# Mutating a minibinder against the C2 domain of Arabidopsis phospholipase C 4

The target was the C2 domain of phosphoinositide phospholipase C 4 from Arabidopsis thaliana. The site combined exposed strand edges with a neighboring surface of hydrophobic and charged side chains.

Target sequence: MDASPNGQDFYPKDNSSPKKTLKVKVCMGDGWLLDFKKTHFDSYSPPDFFVRVGIAGAPVDEVMEKTKIEYDTWTPIWNKEFTFPLAVPELALLRVEVHEHDVNEKDDFGGQTCLPVSEIRQGIRAVPLFN

Starting binder: DIEVDLPLFKIPKPKDTEEKRKKMIELMKKFAERARKYYGDKNVKEIIEVIKKLFKVIRESFKNFLNQ

Backbone model:
């Protein structure tokens, strides 16, 4: 039941159509406790971590998303999947940043990195985070 | 289409400076070339803007915000 009076069936080309789709699951994190103990041995309140994850690249592909906060844990488990449709995967960088809730976003304890999307291989891929 | 699962591991803070610099330079060179190749001769101003944004993101990803 097509009610279109124009009868035109082809779509104009546009740059919003994705050439490739990247699905990312931000699984979990670890490694902060050992680093923390060198400087703050007696802390009793583990951090409240969340992850900002997104794409830098061609303007149409730029986006940042975030996970929910995992409260009071040195080993957060987010298990959050994100889908990034990419018009220009060759220019895309995946940004991954770990932040503490209610801490100045310039603080770098959580760590961050970026990864060229064209070099990401399917499967489980450990991501190192740097200050 | 690519599906990837990312466990995240914090690298202990400090012995990463030279490695970060090498990665930053490598990515900047690679993505400047990719931008030129993708856009070709279409629009020089647009190429420059994309390269500037990519360099900013790469620099931010490998430096903390308090230390330039």
């Amino acid at each position: 039941m097509d009610a279109s009076p124009n009868g035109q069936d082809f779509y104009p080309k546009d740059n919003s159509s994705p050439k490739k789709t990247l699905k990312v699951k931000v699984c979990m994190g670890d490694g902060w406790l050992l680093d923390f103990k060198k400087t703050h041995f007696d802390s009793y309140s583990p951090p409240d971590f969340f992850v900002r994850v997104g794409i830098a690249g061609a303007p149409v592909d730029e986006v940042m998303e975030k996970t929910k906060i995992e409260y009071d844990t040195w080993t957060p488990i987010w298990n959050k999947e994100f889908t990034f449709p990419l018009a220009v995967p060759e220019l895309a960088l995946l940004r991954v940043e770990v932040h503490e809730h209610d801490v100045n976003e310039k603080d770098d304890f959580g760590g961050q990195t970026c990864l060229p999307v064209s070099e990401i291989r399917q499967g489980i891929r450990a991501v190192p985070l740097f200050n | 289409d690519i599906e990837v699962d990312l466990p995240l591991f914090k690298i202990p803070k400090p012995k990463d400076t030279e490695e970060k610099r090498k990665k930053m330079i490598e990515l900047m060179k690679k993505f400047a070339e990719r931008a030129r190749k993708y856009y070709g001769d279409k629009n020089v101003k647009e190429i420059i803007e994309v390269i500037k944004k990519l360099f900013k993101v790469i620099r931010e990803s490998f430096k903390n915000f308090l230390n330039q």

The 68-residue binder laid two short strands along target residues 21–30 and 123–129, while its two helices covered the surface around target Leu91, Leu93 and Pro116. All structures and binding outcomes here were computed, not measured.

## I2E

The I2E variant was less likely to bind than the starting design, by the model. Binder Ile2 had packed against target Lys20 and Leu22, with backbone hydrogen bonds to Thr21 and Lys23. Glutamate left the complex without a reliable pose, perhaps because a charge suited this partly hydrophobic spot poorly.

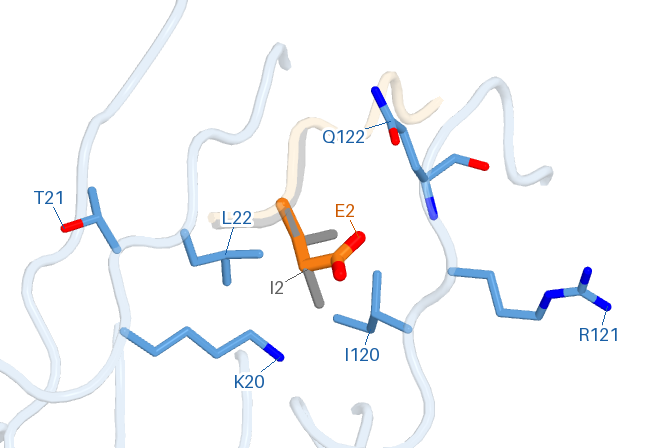
I2E near target Lys20, Thr21 and Leu22, with the old side chain gray, the new one orange and target residues blue. The close-ups each come from a single predicted structure, whose polar contacts are dashed; a bond that most other predictions lack is treated as absent in the text.

## V4L

Predicted affinity was lower with V4L. Binder Val4 had paired its backbone with target Lys23 and Lys25 and rested against Val24, Ile120 and Arg125. The variant could not be placed confidently, suggesting that leucine's extra bulk fitted badly.

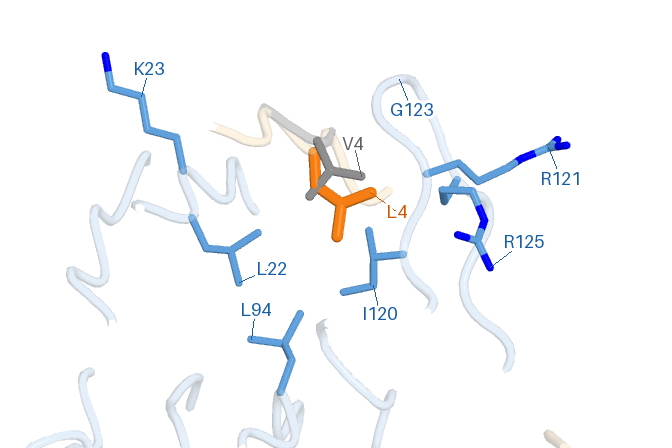
V4L among target Leu22, Lys23, Ile120 and Arg125.

## K10R

K10R was expected to hurt binding. Binder Lys10 had lain against target Gly31, Trp32, Gly110, Gly111 and Leu129, forming a salt bridge with Asp35 and a hydrogen bond to Asn131. Arginine kept the charge but gave no dependable pose, so its broader tip may have been the problem.

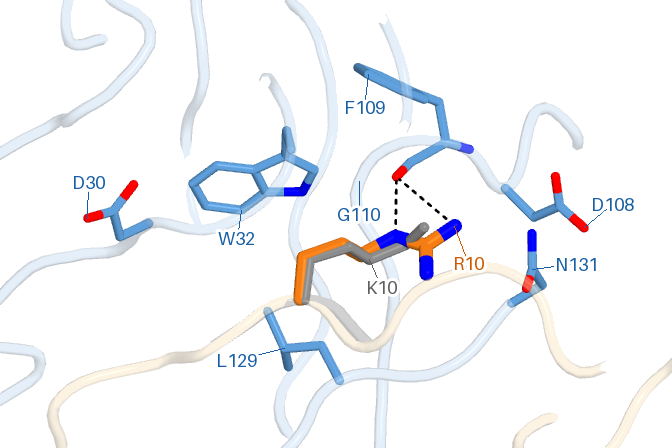
K10R near target Asp30, Trp32, Gly110, Leu129 and Asn131.

## L27Y and K30S

Together, L27Y and K30S were expected to reduce affinity. In the binder's first helix, Leu27 had touched target Pro116 and Lys30 had formed a salt bridge with target Glu119. The variant's placement was uncertain, and neither mutation could be blamed individually.

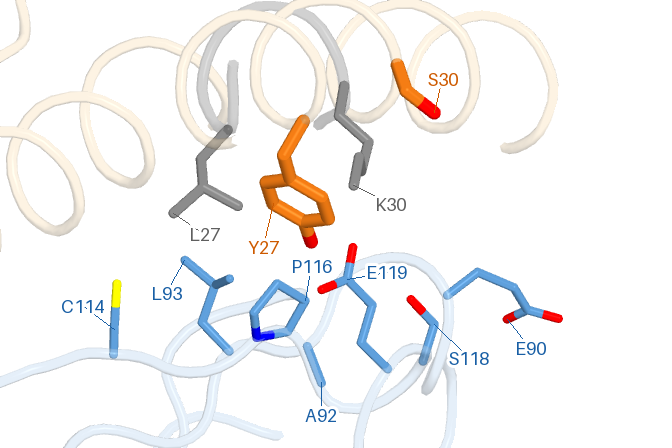
L27Y and K30S near target Pro116, Ser118 and Glu119.

## I2M

I2M left predicted affinity about the same. Methionine preserved the binder's contacts at position 2 and also reached target Ile120, Arg121 and Gln122. It was tolerated where glutamate was not, consistent with a preference for hydrophobic side chains, but the starting sequence remained the working design.

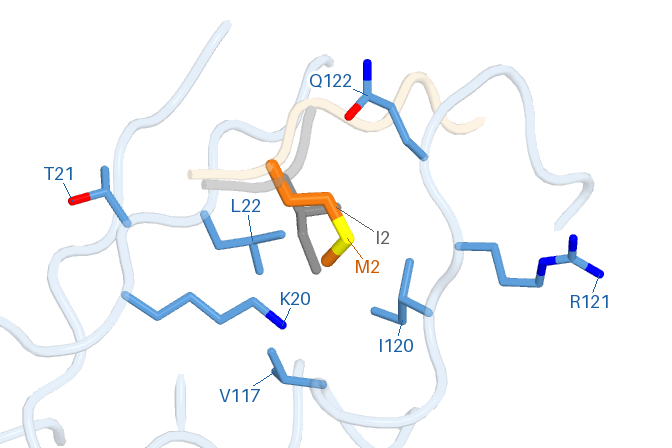
I2M beside target Lys20, Leu22, Ile120, Arg121 and Gln122.

## E3R and L54I

A variant combining E3R and L54I was about as likely to bind, by the model, and was not kept. Binder Arg3 gained a salt bridge with target Glu81 but put a positive charge near target Lys23. Binder Ile54 touched target Gly57, whereas leucine had touched Ala56 and Leu93. These gains and losses may have canceled.

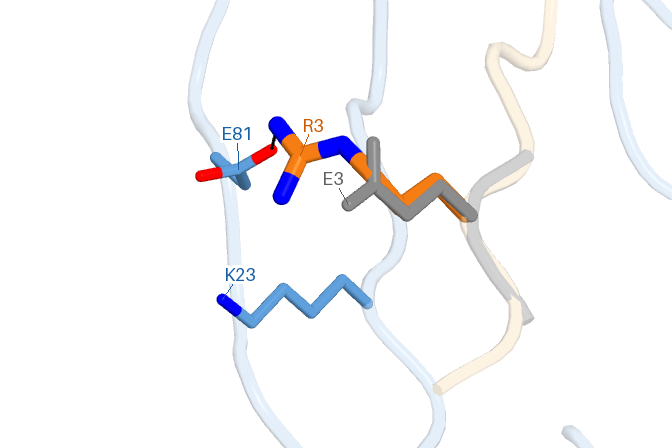
E3R with target Lys23 and Glu81.

## P12N

P12N was expected to enhance affinity, and this variant became the working design. Binder Pro12, in a loop, had only grazed target Asp35. Asparagine packed against it and hydrogen-bonded to the backbone of target Gly31, which proline's side chain cannot do. That bond plausibly helped, although other contacts shifted too: binder Pro14 met target Phe130, and binder Arg34 lost its salt bridge with target Glu119.

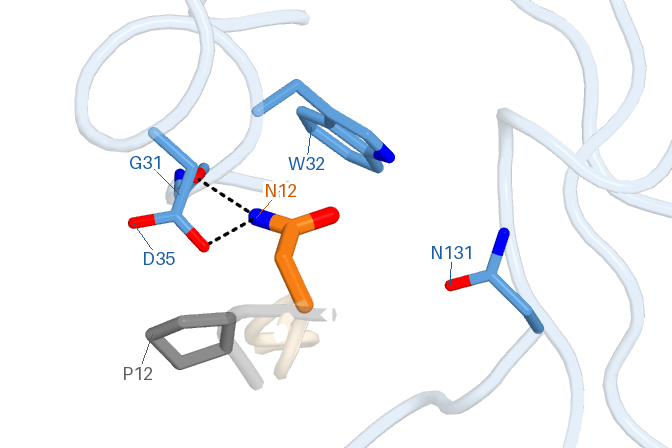
P12N beside target Gly31, Trp32, Asp35 and Asn131.

## K53A

With K53A, predicted affinity was essentially unchanged. Binder Lys53 had formed a salt bridge with target Glu62, which alanine scarcely reached. The charge pair apparently contributed little, and the working design stayed as it was.

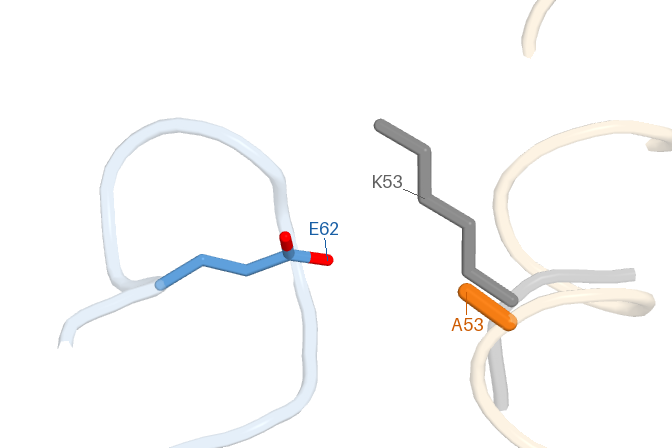
K53A opposite target Glu62.

## F65V

F65V was expected neither to help nor to hurt, and was set aside. Binder Phe65 had leaned on target Phe130, while the smaller valine made no lasting target contact. This aromatic pairing near the binder's end seemed dispensable.

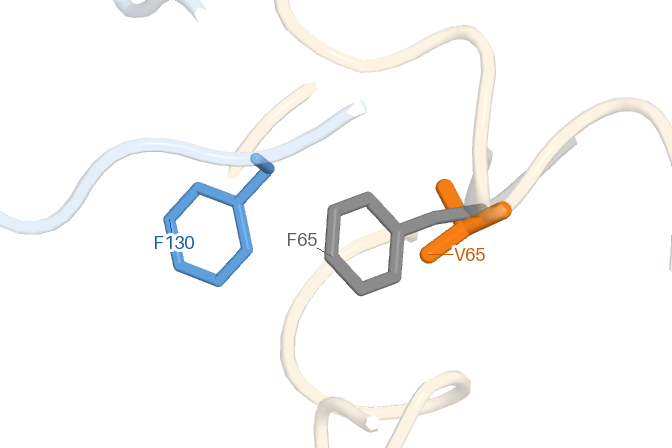
F65V next to target Phe130.

## K63T

The model rated the K63T variant less likely to bind. Binder Lys63 had formed a salt bridge with target Asp108, and the short, neutral threonine found no stable partner. That bridge may have mattered more than the one at position 53, though threonine is also less comfortable in a helix.

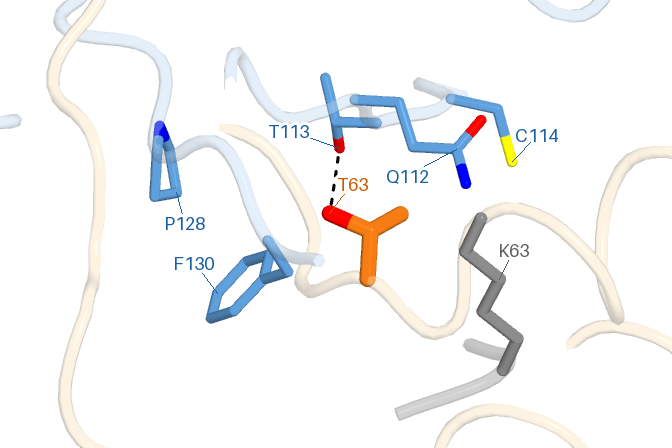
K63T near target Gln112, Thr113 and Phe130, with the old binder laid onto the new pose.

## F31V

F31V was expected to reduce affinity. Binder Phe31 had covered target Leu91, Leu93 and Pro116, whereas valine only brushed the two leucines. This hydrophobic patch probably needed a large side chain to reach across it.

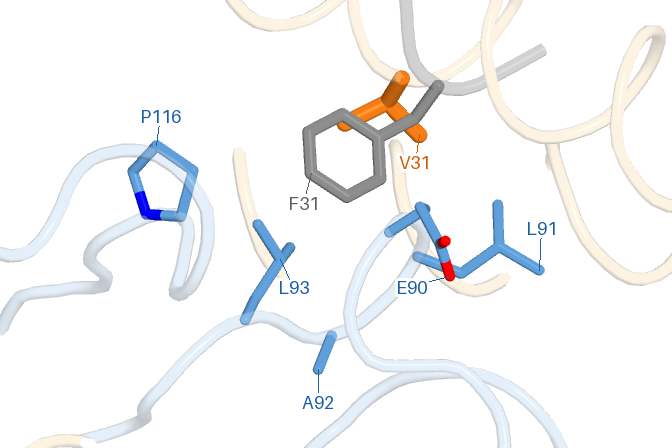
F31V over target Leu91, Leu93 and Pro116.

## N64A

Predicted affinity was much higher with N64A, which joined P12N in the working design. Binder Asn64 had packed against target Asn131 and hydrogen-bonded to its backbone, while alanine made only faint contact with Phe130 and Asn131. The contacts did not explain the gain. One possibility is that alanine, a strong helix former, steadied the end of the binder's second helix.

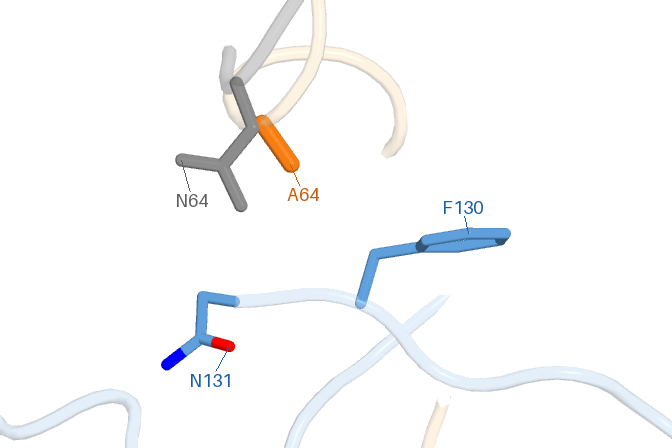
N64A beside target Phe130 and Asn131.

## K13E

K13E made the binder far less likely to bind, by the model. Binder Lys13 had sat near the like charge of target Lys38, so glutamate might have seemed a natural partner, yet no trustworthy pose emerged. The cause was unclear, though target Asp35, which Lys13 touched in the starting design, could have repelled an acid.

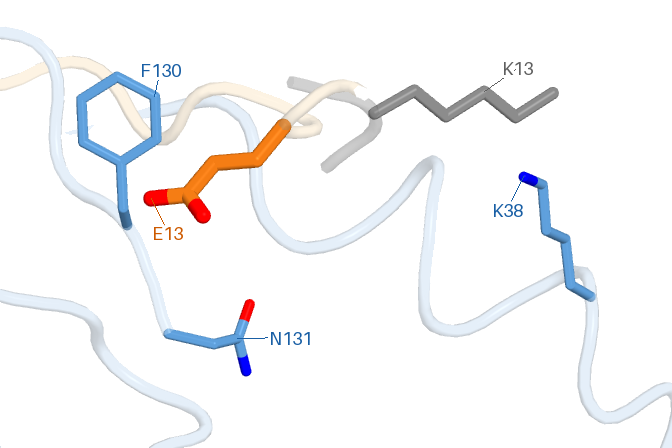
K13E near target Lys38, Phe130 and Asn131, with the variant laid onto the earlier design's pose.

## P7M

P7M was expected to hurt binding badly. Binder Pro7, between the two strands, had rested on target Ile124, Arg125 and Ala126. Methionine kept Ile124 and the backbone bond to Val127, but packed toward Cys27 and Met28 and added a backbone bond to Arg125. The new contacts evidently did not compensate, perhaps because proline's rigid ring had held the strands in the shape the target required.

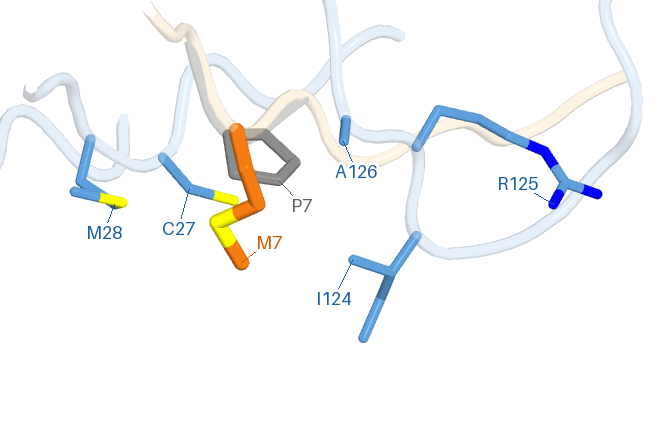
P7M among target Cys27, Met28, Ile124, Arg125 and Ala126.

## I11G and K30E

The pair I11G and K30E was expected to help, and both entered the working design. Binder Gly11 gave up isoleucine's packing on target Pro128 and Phe130 but kept the backbone bond to Leu129. Binder Glu30 lost lysine's salt bridge with target Glu119 and made no persistent contact.

Elsewhere, salt bridges formed between binder Lys10 and target Asp35 and between binder Glu60 and target Arg95, while Lys10 left target residues 109–111. The benefit may have come from this resettling, but could not be assigned to either mutation.

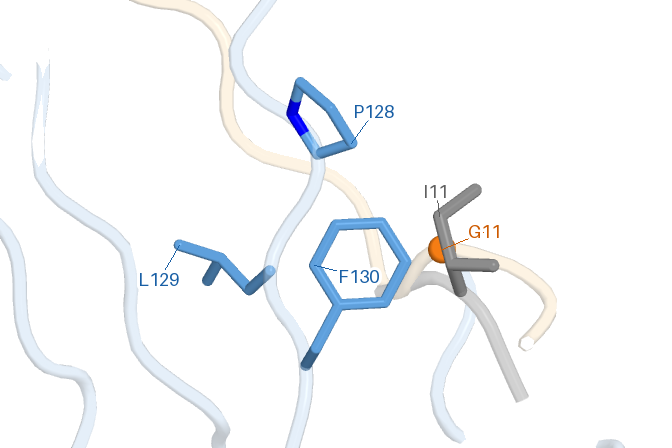
I11G alongside target Pro128, Leu129 and Phe130.

## P7M and S61A

Combining P7M with S61A gave a far lower predicted affinity. Binder Met7 again packed toward target Cys27 and Met28. Binder Ala61 still touched target Thr113 and Cys114 but lacked serine's hydrogen bond to the Cys114 backbone. P7M's earlier result made it the likelier cause, leaving the effect of S61A unknown.

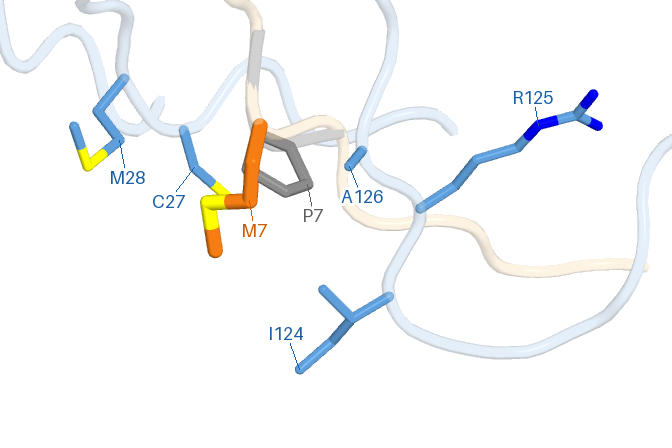
P7M near target Cys27, Met28, Ile124 and Ala126.

## V4I and F62K

V4I with F62K was expected to reduce affinity sharply. Binder Ile4 kept valine's contacts and added target Arg125, which binder Leu6 lost. Neither Phe62 nor Lys62 held a steady target contact, but binder Ala64 and Phe65 slipped off target Asn131 and Phe130, respectively. Crowding at position 4 would fit the V4L result, though lysine could equally have disturbed the binder's own helix packing.

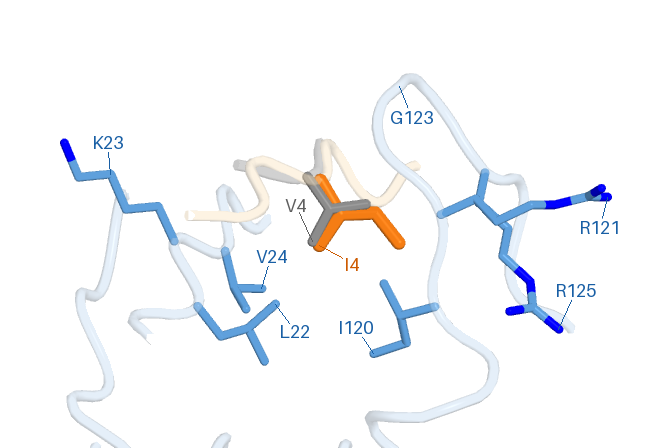
V4I among target Lys23, Val24, Ile120 and Arg125.

## The final design

The best design carried I11G, P12N, K30E and N64A. It had a confidently modeled interface and was far more likely to bind than the starting design, by the model.

Final binder: DIEVDLPLFKGNKPKDTEEKRKKMIELMKEFAERARKYYGDKNVKEIIEVIKKLFKVIRESFKAFLNQ

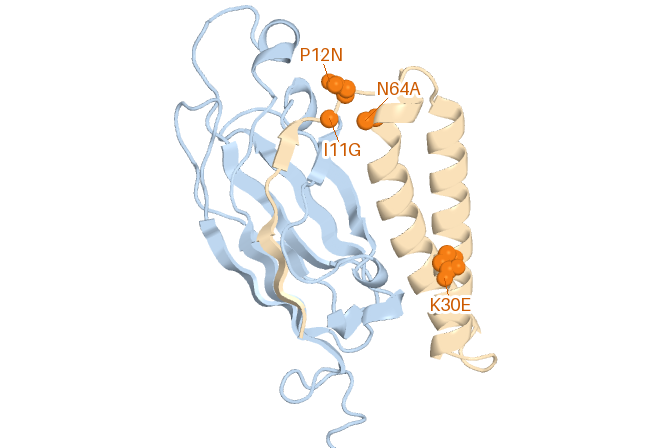
The final complex, with the target pale blue, the binder pale orange and side chains that differ from the start as orange spheres.

## What this target wants from a binder

The predictions favored extensive backbone pairing between binder residues 2–11 and the target's strand edges. Along that stretch, they favored a hydrophobic residue at position 2, valine at 4, proline at 7 and lysine at 10, near target Asp35. Binder Leu6, Leu8 and Phe9 supplied further packing but were never varied. Asparagine was preferred to proline at 12, although its hydrogen bond did not persist in the final model.

On the helices, the predictions favored a large hydrophobic residue at binder position 31 over target Leu91, Leu93 and Pro116, lysine at 63 and alanine at 64. Binder Tyr38, Tyr39, Leu54, Val57 and Ile58 extended the hydrophobic cover, while Lys53 and Phe65 appeared replaceable. Gly11 and Glu30 were supported only as a pair.

The changes to avoid, by the model, were glutamate at binder positions 2 or 13, leucine at 4, methionine at 7, arginine at 10, valine at 31 and threonine at 63, along with the pairs L27Y with K30S and V4I with F62K. Extra contacts alone were a poor guide to predicted affinity, and preserving the fit of the binder's strands appeared to matter more.